This is a walk through the optimization of a nanobody (VHH) against aldoketomutase from Bacillota, an enzyme better known as glyoxalase I, which helps clear toxic methylglyoxal. Everything here, structures and outcomes alike, came out of a structure prediction model, and none of it has been tested at the bench.

Target, aldoketomutase (possibly one domain of it): MKFDHFNFNVLDLEKSLAFYKEALGLEPVRRKEGDGFTLVYLGDGTGGFALELTWMHGRTEKYDLGEGEFHLALTTADIEAAHKKHEQMGCICFENPAMGIYFIEDPDGYWIEIVPQR

Starting nanobody: QVQLVESGGGLVQAGGSLRLSCAVSGRILKNLVVGWFRQAPGKEREFVATILWFLGMPLYADSVKGRFTISRDTAKNMVFLQMNSLKIEDTALYYCAVQNSKRVKLTEDEEYYDYWGQGTQVTVSS

Predicted structure:
Amino acid sequence: MKFDHFNFNVLDLEKSLAFYKEALGLEPVRRKEGDGFTLVYLGDGTGGFALELTWMHGRTEKYDLGEGEFHLALTTADIEAAHKKHEQMGCICFENPAMGIYFIEDPDGYWIEIVPQR
Amino acid sequence: QVQLVESGGGLVQAGGSLRLSCAVSGRILKNLVVGWFRQAPGKEREFVATILWFLGMPLYADSVKGRFTISRDTAKNMVFLQMNSLKIEDTALYYCAVQNSKRVKLTEDEEYYDYWGQGTQVTVSS
């Protein structure tokens, strides 16, 4: 078995696409149109694991993330530069200096952990 | 917006155990950070432990690592400080404090904590 993707349901697809491109450098690698929904798969350039964004057409209510005890993590070679960018974007929601990590929040309230490579 | 009530303080012998509670009420955010600080007579207030509510990630002062455990119960809106192997130098007024902000930090720095409880006294005797 191999990891393939993880999904976030999003309220505004174009807003989320802009966020993931600017914050994380993630780009669409596959798109699927269904009856009442759109799927976009975001890649990191490796051709492997993807973040799937699901846009349900016509939904206006925010998604209830429950307890929200889950998150996505990405590594970066330059966490200082990433932090500066995310500071300017105003998307940082939690910092743990002792572990050398921090989290950003996407437009729908999903938390993403930013981890130094190695 | 957030109210804090500490409880569980008291008199305990050295080597004993005590559990402090902090009841958190009002608007509880995913970002909430809840910390414990203490102040002994004639000393500056010092950091003990803190926890990120959402993920349960803790941070401890070196002086309490391995003896104290911070935890939360999201169903009861409670944060606990389990204090084991108590020493006379642990005698202090213990405060619960929170960061109630869109951006929070797991930190020892008390200036990041916006709201403070009244404190609960812990007295460790020989």
């Amino acid at each position: 078995m191999k990891f393939d993707h993880f999904n976030f349901n999003v309220l505004d697809l174009e807003k989320s696409l802009a966020f993931y491109k600017e914050a994380l450098g993630l780009e669409p690698v596959r798109r699927k149109e269904g009856d009442g929904f759109t799927l976009v798969y975001l890649g990191d350039g490796t051709g492997g694991f993807a973040l799937e964004l699901t846009w349900m057409h016509g939904r206006t209510e925010k998604y209830d993330l429950g307890e929200g005890e889950f998150h996505l993590a990405l590594t970066t070679a330059d966490i200082e530069a990433a932090h500066k960018k995310h500071e300017q974007m105003g998307c940082i929601c939690f910092e743990n200096p002792a572990m050398g990590i921090y989290f950003i929040e996407d437009p729908d309230g999903y938390w993403i952990e930013i981890v130094p490579q190695r | 917006q957030v109210q804090l009530v500490e409880s569980g303080g008291g008199l305990v012998q050295a080597g004993g155990s005590l559990r402090l509670s902090c009841a958190v009420s009002g608007r509880i955010l995913k970002n909430l950070v809840v910390g414990w600080f203490r102040q002994a007579p004639g000393k500056e207030r010092e950091f003990v432990a803190t926890i990120l509510w959402f993920l349960g990630m803790p941070l401890y002062a070196d002086s309490v690592k391995g003896r104290f455990t911070i935890s939360r119960d999201t169903a009861k809106n409670m944060v606990f400080l389990q204090m084991n192997s108590l020493k006379i130098e642990d005698t202090a007024l213990y405060y619960c404090a929170v960061q109630n902000s869109k951006r929070v930090k797991l930190t020892e720095d008390e200036e990041y904590y916006d709201y403070w409880g009244q404190g609960t006294q812990v007295t460790v005797s020989s």

Numbering simply runs along each chain as shown, so it won't match the usual antibody schemes. In the starting pose, the nanobody sat on a patch of the target made of a strand (C93, F94, E95, N96), the neighboring I101, F103, G109 and W111, and a loop around G68 and E69. That gave it a greasy center (F94, F103, W111) with acids around it (E69, E87, E95). From the binder's CDR1, K30 and N31 lay against the target's W111, and K30 also hydrogen-bonded to the backbone of G109. From CDR2, L52, F54, L55 and M57 covered the greasy center. From CDR3, R103 formed salt bridges with the target's E87 and E95, V104 and L106 paired backbone to backbone with the strand, and K105 rested on P97. Framework R72 made a salt bridge with E69. Each trial below was made on the working design, which changed only when a trial came out ahead.

Trial 1 paired two CDR3 swaps, V104->I and K105->R. V104 ran alongside the target's strand, with backbone hydrogen bonds to C93 and E95 and its side chain against F94, while K105 lay on P97. The pair came out behind in the prediction, so the working design stayed as it was. That is hard to read from the contacts: I104 kept everything V104 had, and R105 kept P97 and even added a salt bridge with E95. An extra charge pair on the model is evidently no guarantee of a better prediction.

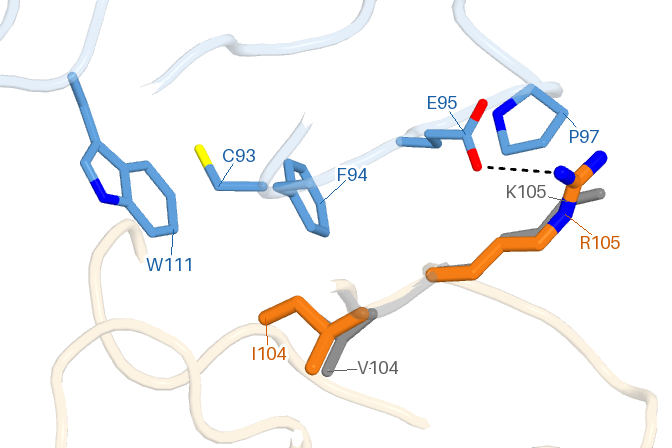
Close-up of V104->I and K105->R, with the old side chains in gray, the new ones in orange and target residues including C93, F94, E95 and P97 in blue. Only one of the repeated predictions is pictured each time, with dashes for its possible hydrogen bonds; the text follows the consensus of the predictions, so the two can differ.

Trial 2 was R103->Y, also in CDR3. R103 reached two acids at once, the target's E87 and E95, and lay against I92. The tyrosine version was predicted to bind worse and was dropped. Y103 still touched I92 and hydrogen-bonded to E95, but it no longer engaged E87, and neighboring V104 lost its contact with F94. The likely reason is charge: tyrosine is neutral, so it can't form a salt bridge with either acid.

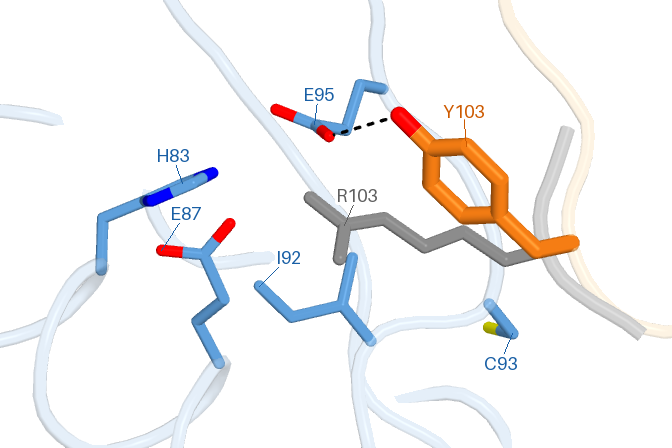
Close-up of R103->Y beside the target's E87, I92 and E95.

Trial 3 combined L55->R in CDR2 with R103->N in CDR3. L55 packed against the target's F103, and R103 held the same two acids as before. This double was a poorer predicted binder, and the working design carried on unchanged. R55 gave up F103, with only its backbone now hydrogen-bonding to E69. N103 kept I92 and a hydrogen bond to E95 but had no charge to offer. K30's bond to G109 and M57's contact with F103 went too. Losing a greasy contact and a positive charge could each have hurt, and this trial can't separate them.

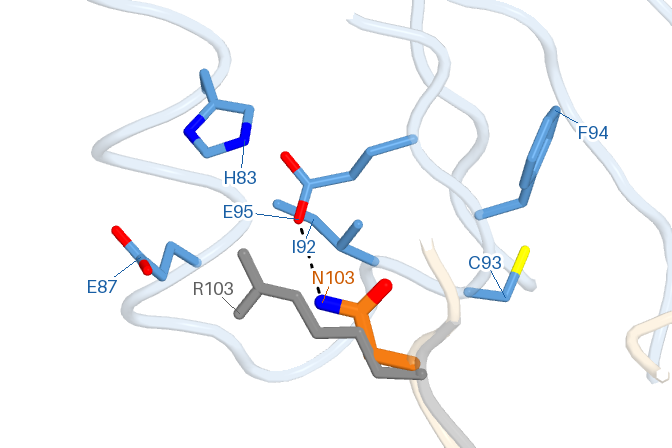
Close-up of R103->N with the target's E87, I92 and E95.

Trial 4 was W53->L in CDR2. W53 sat among residues that faced the target but had no steady contact of its own. The leucine version was predicted to bind better and became the working design. L53 made no steady contact either, so the interface doesn't explain the gain. All that can be said is that a large aromatic side chain wasn't needed there.

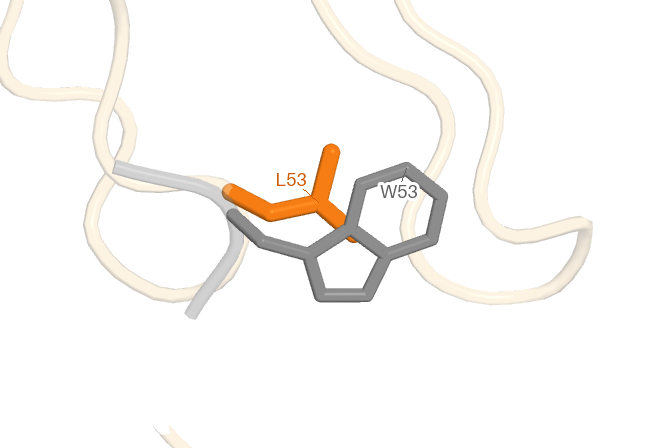
Close-up of W53->L, where no target residue is close enough to be drawn.

Trial 5, L55->V, was a small-looking change: one greasy side chain for a slightly shorter one. In the new working design, L55 packed on both F103 and W111 of the target. The valine version fell far behind in the prediction, and L55 stayed. V55 still met W111 but lost F103. The probable cause is size, since valine is one carbon shorter and seems not to fill the space leucine did.

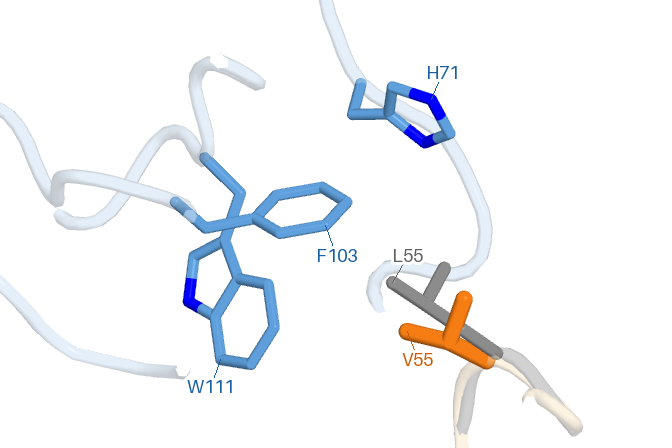
Close-up of L55->V near the target's F103 and W111.

Trial 6 moved one residue back, to F54->V. By this stage F54 only grazed the target's loop at E67 and E69. With valine there, the design came out ahead, and V54 was carried forward. The smaller side chain settled against G68 and W111, contacts F54 wasn't making in the working design. A compact greasy residue probably fits closer to this loop than a bulky ring does.

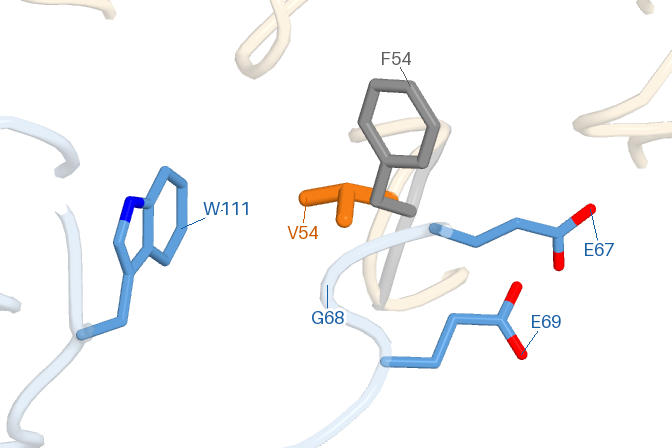
Close-up of F54->V by the target's G68, E69 and W111.

Trial 7 tried L55->R again, this time with K105->E. L55 was packing on F103 and W111, and K105 on P97. This pair was predicted to bind far worse and went no further. R55's side chain picked up hydrogen bonds to the backbone of G68 and F70 and kept W111, but F103 was lost again. E105 lay against P97 and also against the target's E95, which puts two negative charges side by side. Contacts from K30, N31 and V54 dropped out as well. Either swap could be to blame, though like charges meeting is an obvious suspect.

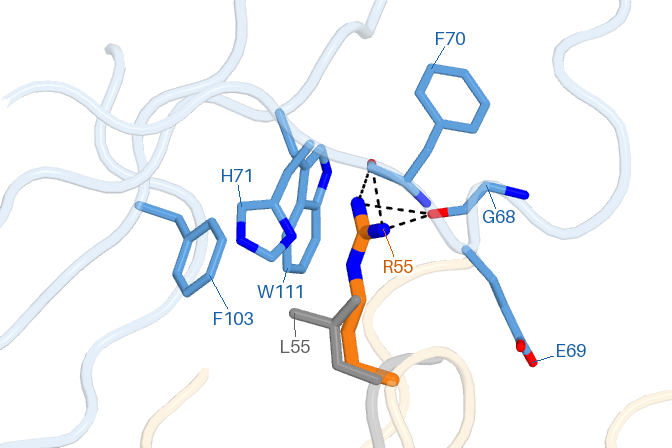
Close-up of L55->R with the target's G68, F70, F103 and W111.

Trial 8 paired L59->Y, at the far end of CDR2, with V104->T in CDR3. L59 made only a glancing contact with the target's A98; V104 held its backbone bonds to C93 and E95 and touched F94. Together they made a better predicted binder, and both were kept. Y59 now packed properly on A98. T104 kept the backbone bonds but gave up F94, which V33 from CDR1 now touched, while K30 gained G68. Tyrosine's greater reach plausibly helped, but the two swaps were never tried apart, so neither can claim the gain.

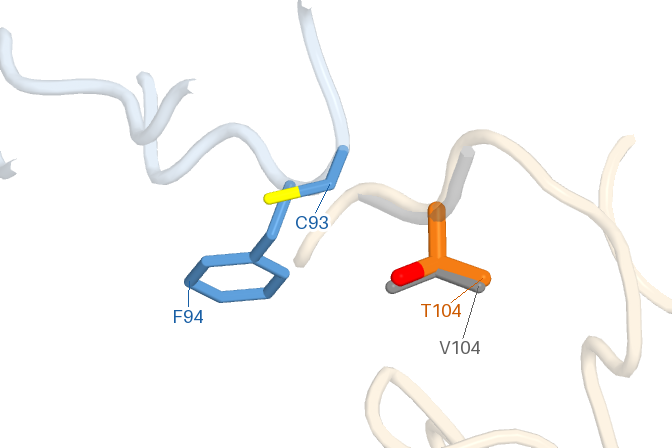
Close-up of V104->T next to the target's C93 and F94.

Trial 9 was L106->N in CDR3. L106 packed on the target's F94 and N96 while its backbone bonded to that of E95. The asparagine version came out far behind, and L106 stayed. The model couldn't settle on a trustworthy placement for it, so there are no new contacts to read. A fair inference is that a polar side chain is a poor replacement for a greasy one against F94.

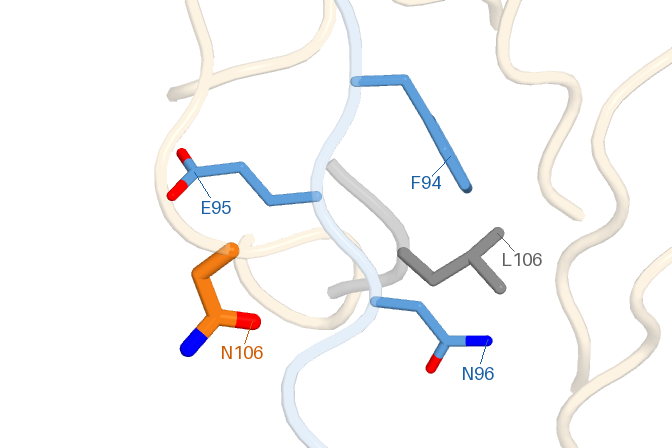
Close-up of L106->N, laid onto the earlier design's pose, with the target's F94, E95 and N96.

Trial 10 was L52->H, in CDR2. L52 packed on two of the target's aromatics, F94 and W111. Histidine was predicted to bind worse there, and the working design didn't move. H52 touched the same two residues, and V54 and L55 even gained contacts, but K30 lost G68 and R72 lost its salt bridge with E69. Histidine is more polar than leucine, which may suit this greasy spot less well.

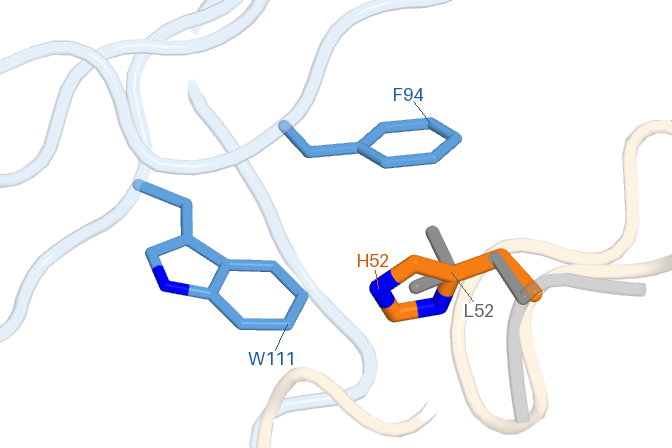
Close-up of L52->H against the target's F94 and W111.

Trial 11 turned to CDR1 with N31->D. N31's side chain hydrogen-bonded to the backbone of the target's C93 and packed on W111. The aspartate version was a poorer predicted binder, so N31 was retained. D31 lost the bond to C93 and kept only a faint touch on W111, and K30 came away from G68. Those lost contacts are the likely reason.

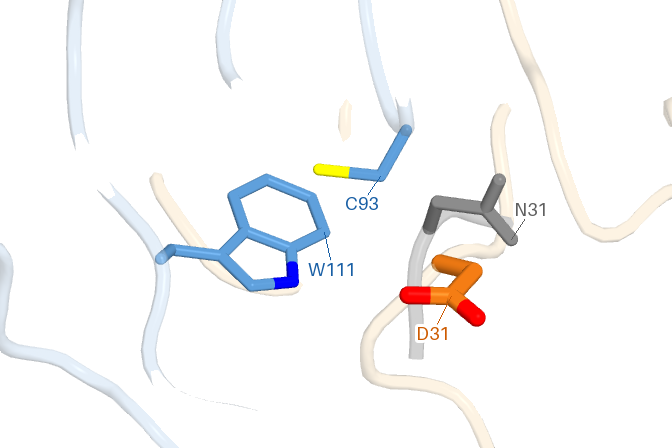
Close-up of N31->D near the target's C93 and W111.

Trial 12 joined K30->V in CDR1 with T104->H in CDR3. K30 packed on G68 and W111 and hydrogen-bonded to the backbone of G109; T104 had its backbone bonds to C93 and E95. The double fell far behind in the prediction and was discarded. V30 merely brushed G66 and E67, while H104 kept the same backbone bonds. N31 also lost its bond to C93. Valine has neither lysine's length nor its charge, so K30->V looks the likelier culprit, but the pair wasn't split.

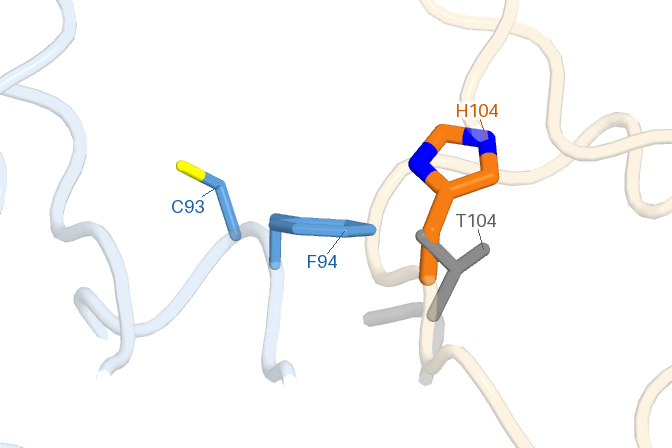
Close-up of T104->H with the target's C93 and F94.

Trial 13 went back to position 31 with N31->L, where N31 still had its C93 hydrogen bond and its W111 packing. Leucine came out behind, and the working design stood. L31 packed on both C93 and W111, but being greasy it couldn't make the side-chain hydrogen bond. Around it, K30 swapped its G68 and G109 contacts for a bond to the backbone of G66, and V33 left F94. The missing hydrogen bond probably mattered.

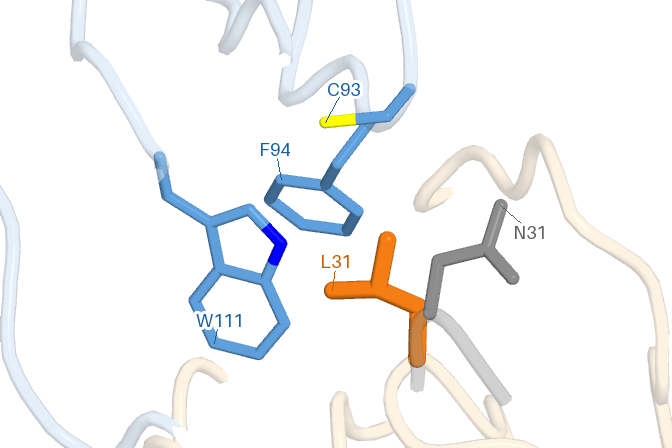
Close-up of N31->L against the target's C93, F94 and W111.

Trial 14 combined V54->I in CDR2 with K105->N in CDR3. V54 packed on G68 and W111, and K105 on P97. The pair was predicted to bind worse and wasn't kept. The contacts give no explanation, because I54 and N105 touched exactly what their predecessors had. Asparagine does remove a positive charge from an acidic neighborhood, but that is only a possibility.

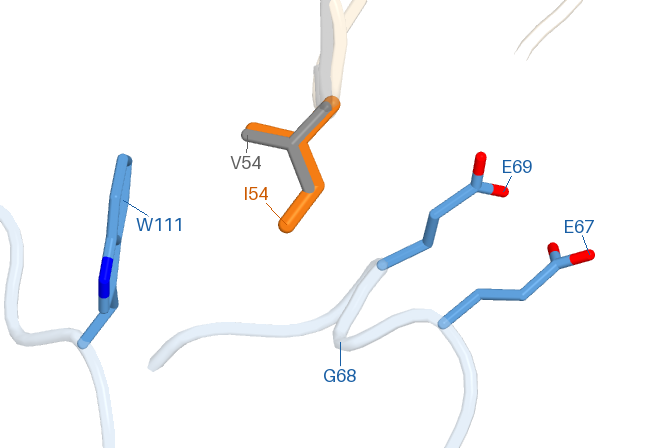
Close-up of V54->I beside the target's G68, E69 and W111.

Trial 15 was N31->H, at the same CDR1 position as before, with the same C93 bond and W111 packing at stake. This one came out about level with the working design, so N31 stayed. H31 packed on C93 and W111 and formed a hydrogen bond with the target's E105. One polar contact seems to have stood in for another.

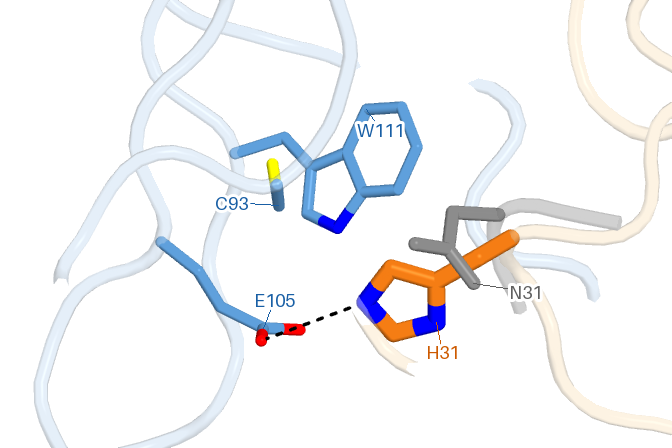
Close-up of N31->H with the target's C93, E105 and W111.

Trial 16 was L106->Y in CDR3, where L106 covered F94 and N96 and paired through its backbone with E95. Tyrosine made a poorer predicted binder, and L106 remained. Y106 kept all of those contacts, but others slipped: K30 from G68, M57 from F103 and Y59 from A98. The larger ring may have shifted the fit nearby.

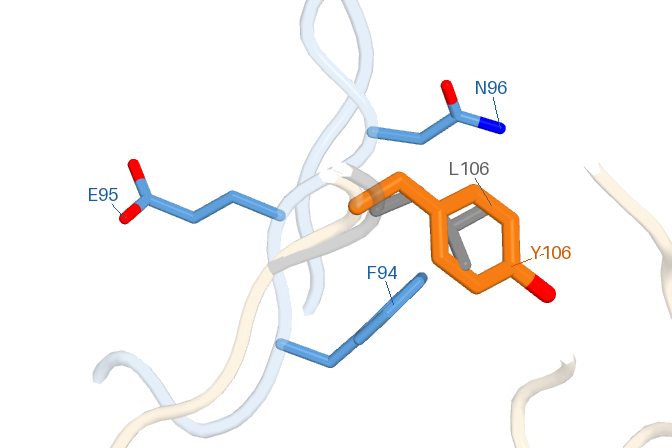
Close-up of L106->Y with the target's F94, E95 and N96.

The overall best was therefore the design from trial 8, carrying W53->L, F54->V, L59->Y and V104->T. It was predicted to bind far better than the start, with a confidently modelled interface.

Final design: QVQLVESGGGLVQAGGSLRLSCAVSGRILKNLVVGWFRQAPGKEREFVATILLVLGMPYYADSVKGRFTISRDTAKNMVFLQMNSLKIEDTALYYCAVQNSKRTKLTEDEEYYDYWGQGTQVTVSS

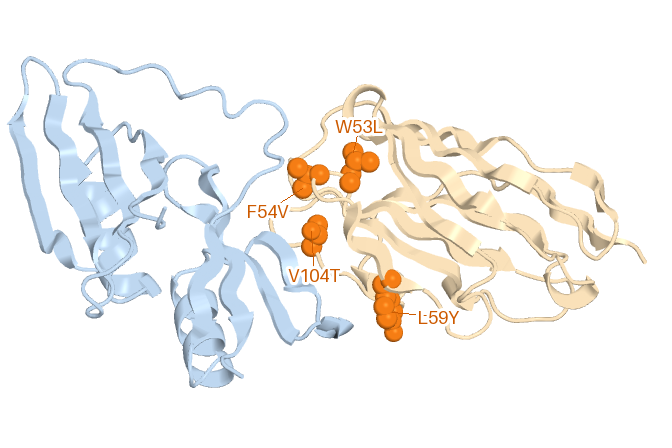
The whole final complex, with the target in pale blue, the binder in pale orange and the side chains that differ from the start as orange spheres.

So what does this target want from a binder, as far as the predictions go? First, greasy side chains of the right size over F94, F103 and W111. Position 55 favored leucine: valine alone was much worse, and arginine was in two losing pairs. Position 106 also favored leucine over both asparagine and tyrosine, and 52 favored leucine over histidine. At 54, valine beat phenylalanine, while isoleucine was only seen in a losing pair.

Second, positive charge facing the acids. R103, between E87 and E95, lost out when replaced by tyrosine, and again by asparagine in a pair. R72 met E69 and was never varied. K30 and K105 look worth keeping, but they were only ever changed alongside something else. Glutamate at 105, close to E95, is best avoided, and arginine there brought no benefit despite its new salt bridge.

Third, a polar side chain at 31 that can hydrogen-bond while resting on W111. Asparagine and histidine were about equal; aspartate and leucine were worse. Position 104 mostly works through its backbone, which held on to the strand with every side chain tried, and threonine was part of a winning pair. Tyrosine at 59, over A98, shares that credit. Finally, position 53 touches nothing, yet the predictions favored leucine over tryptophan there, a reminder that a contact list doesn't explain everything.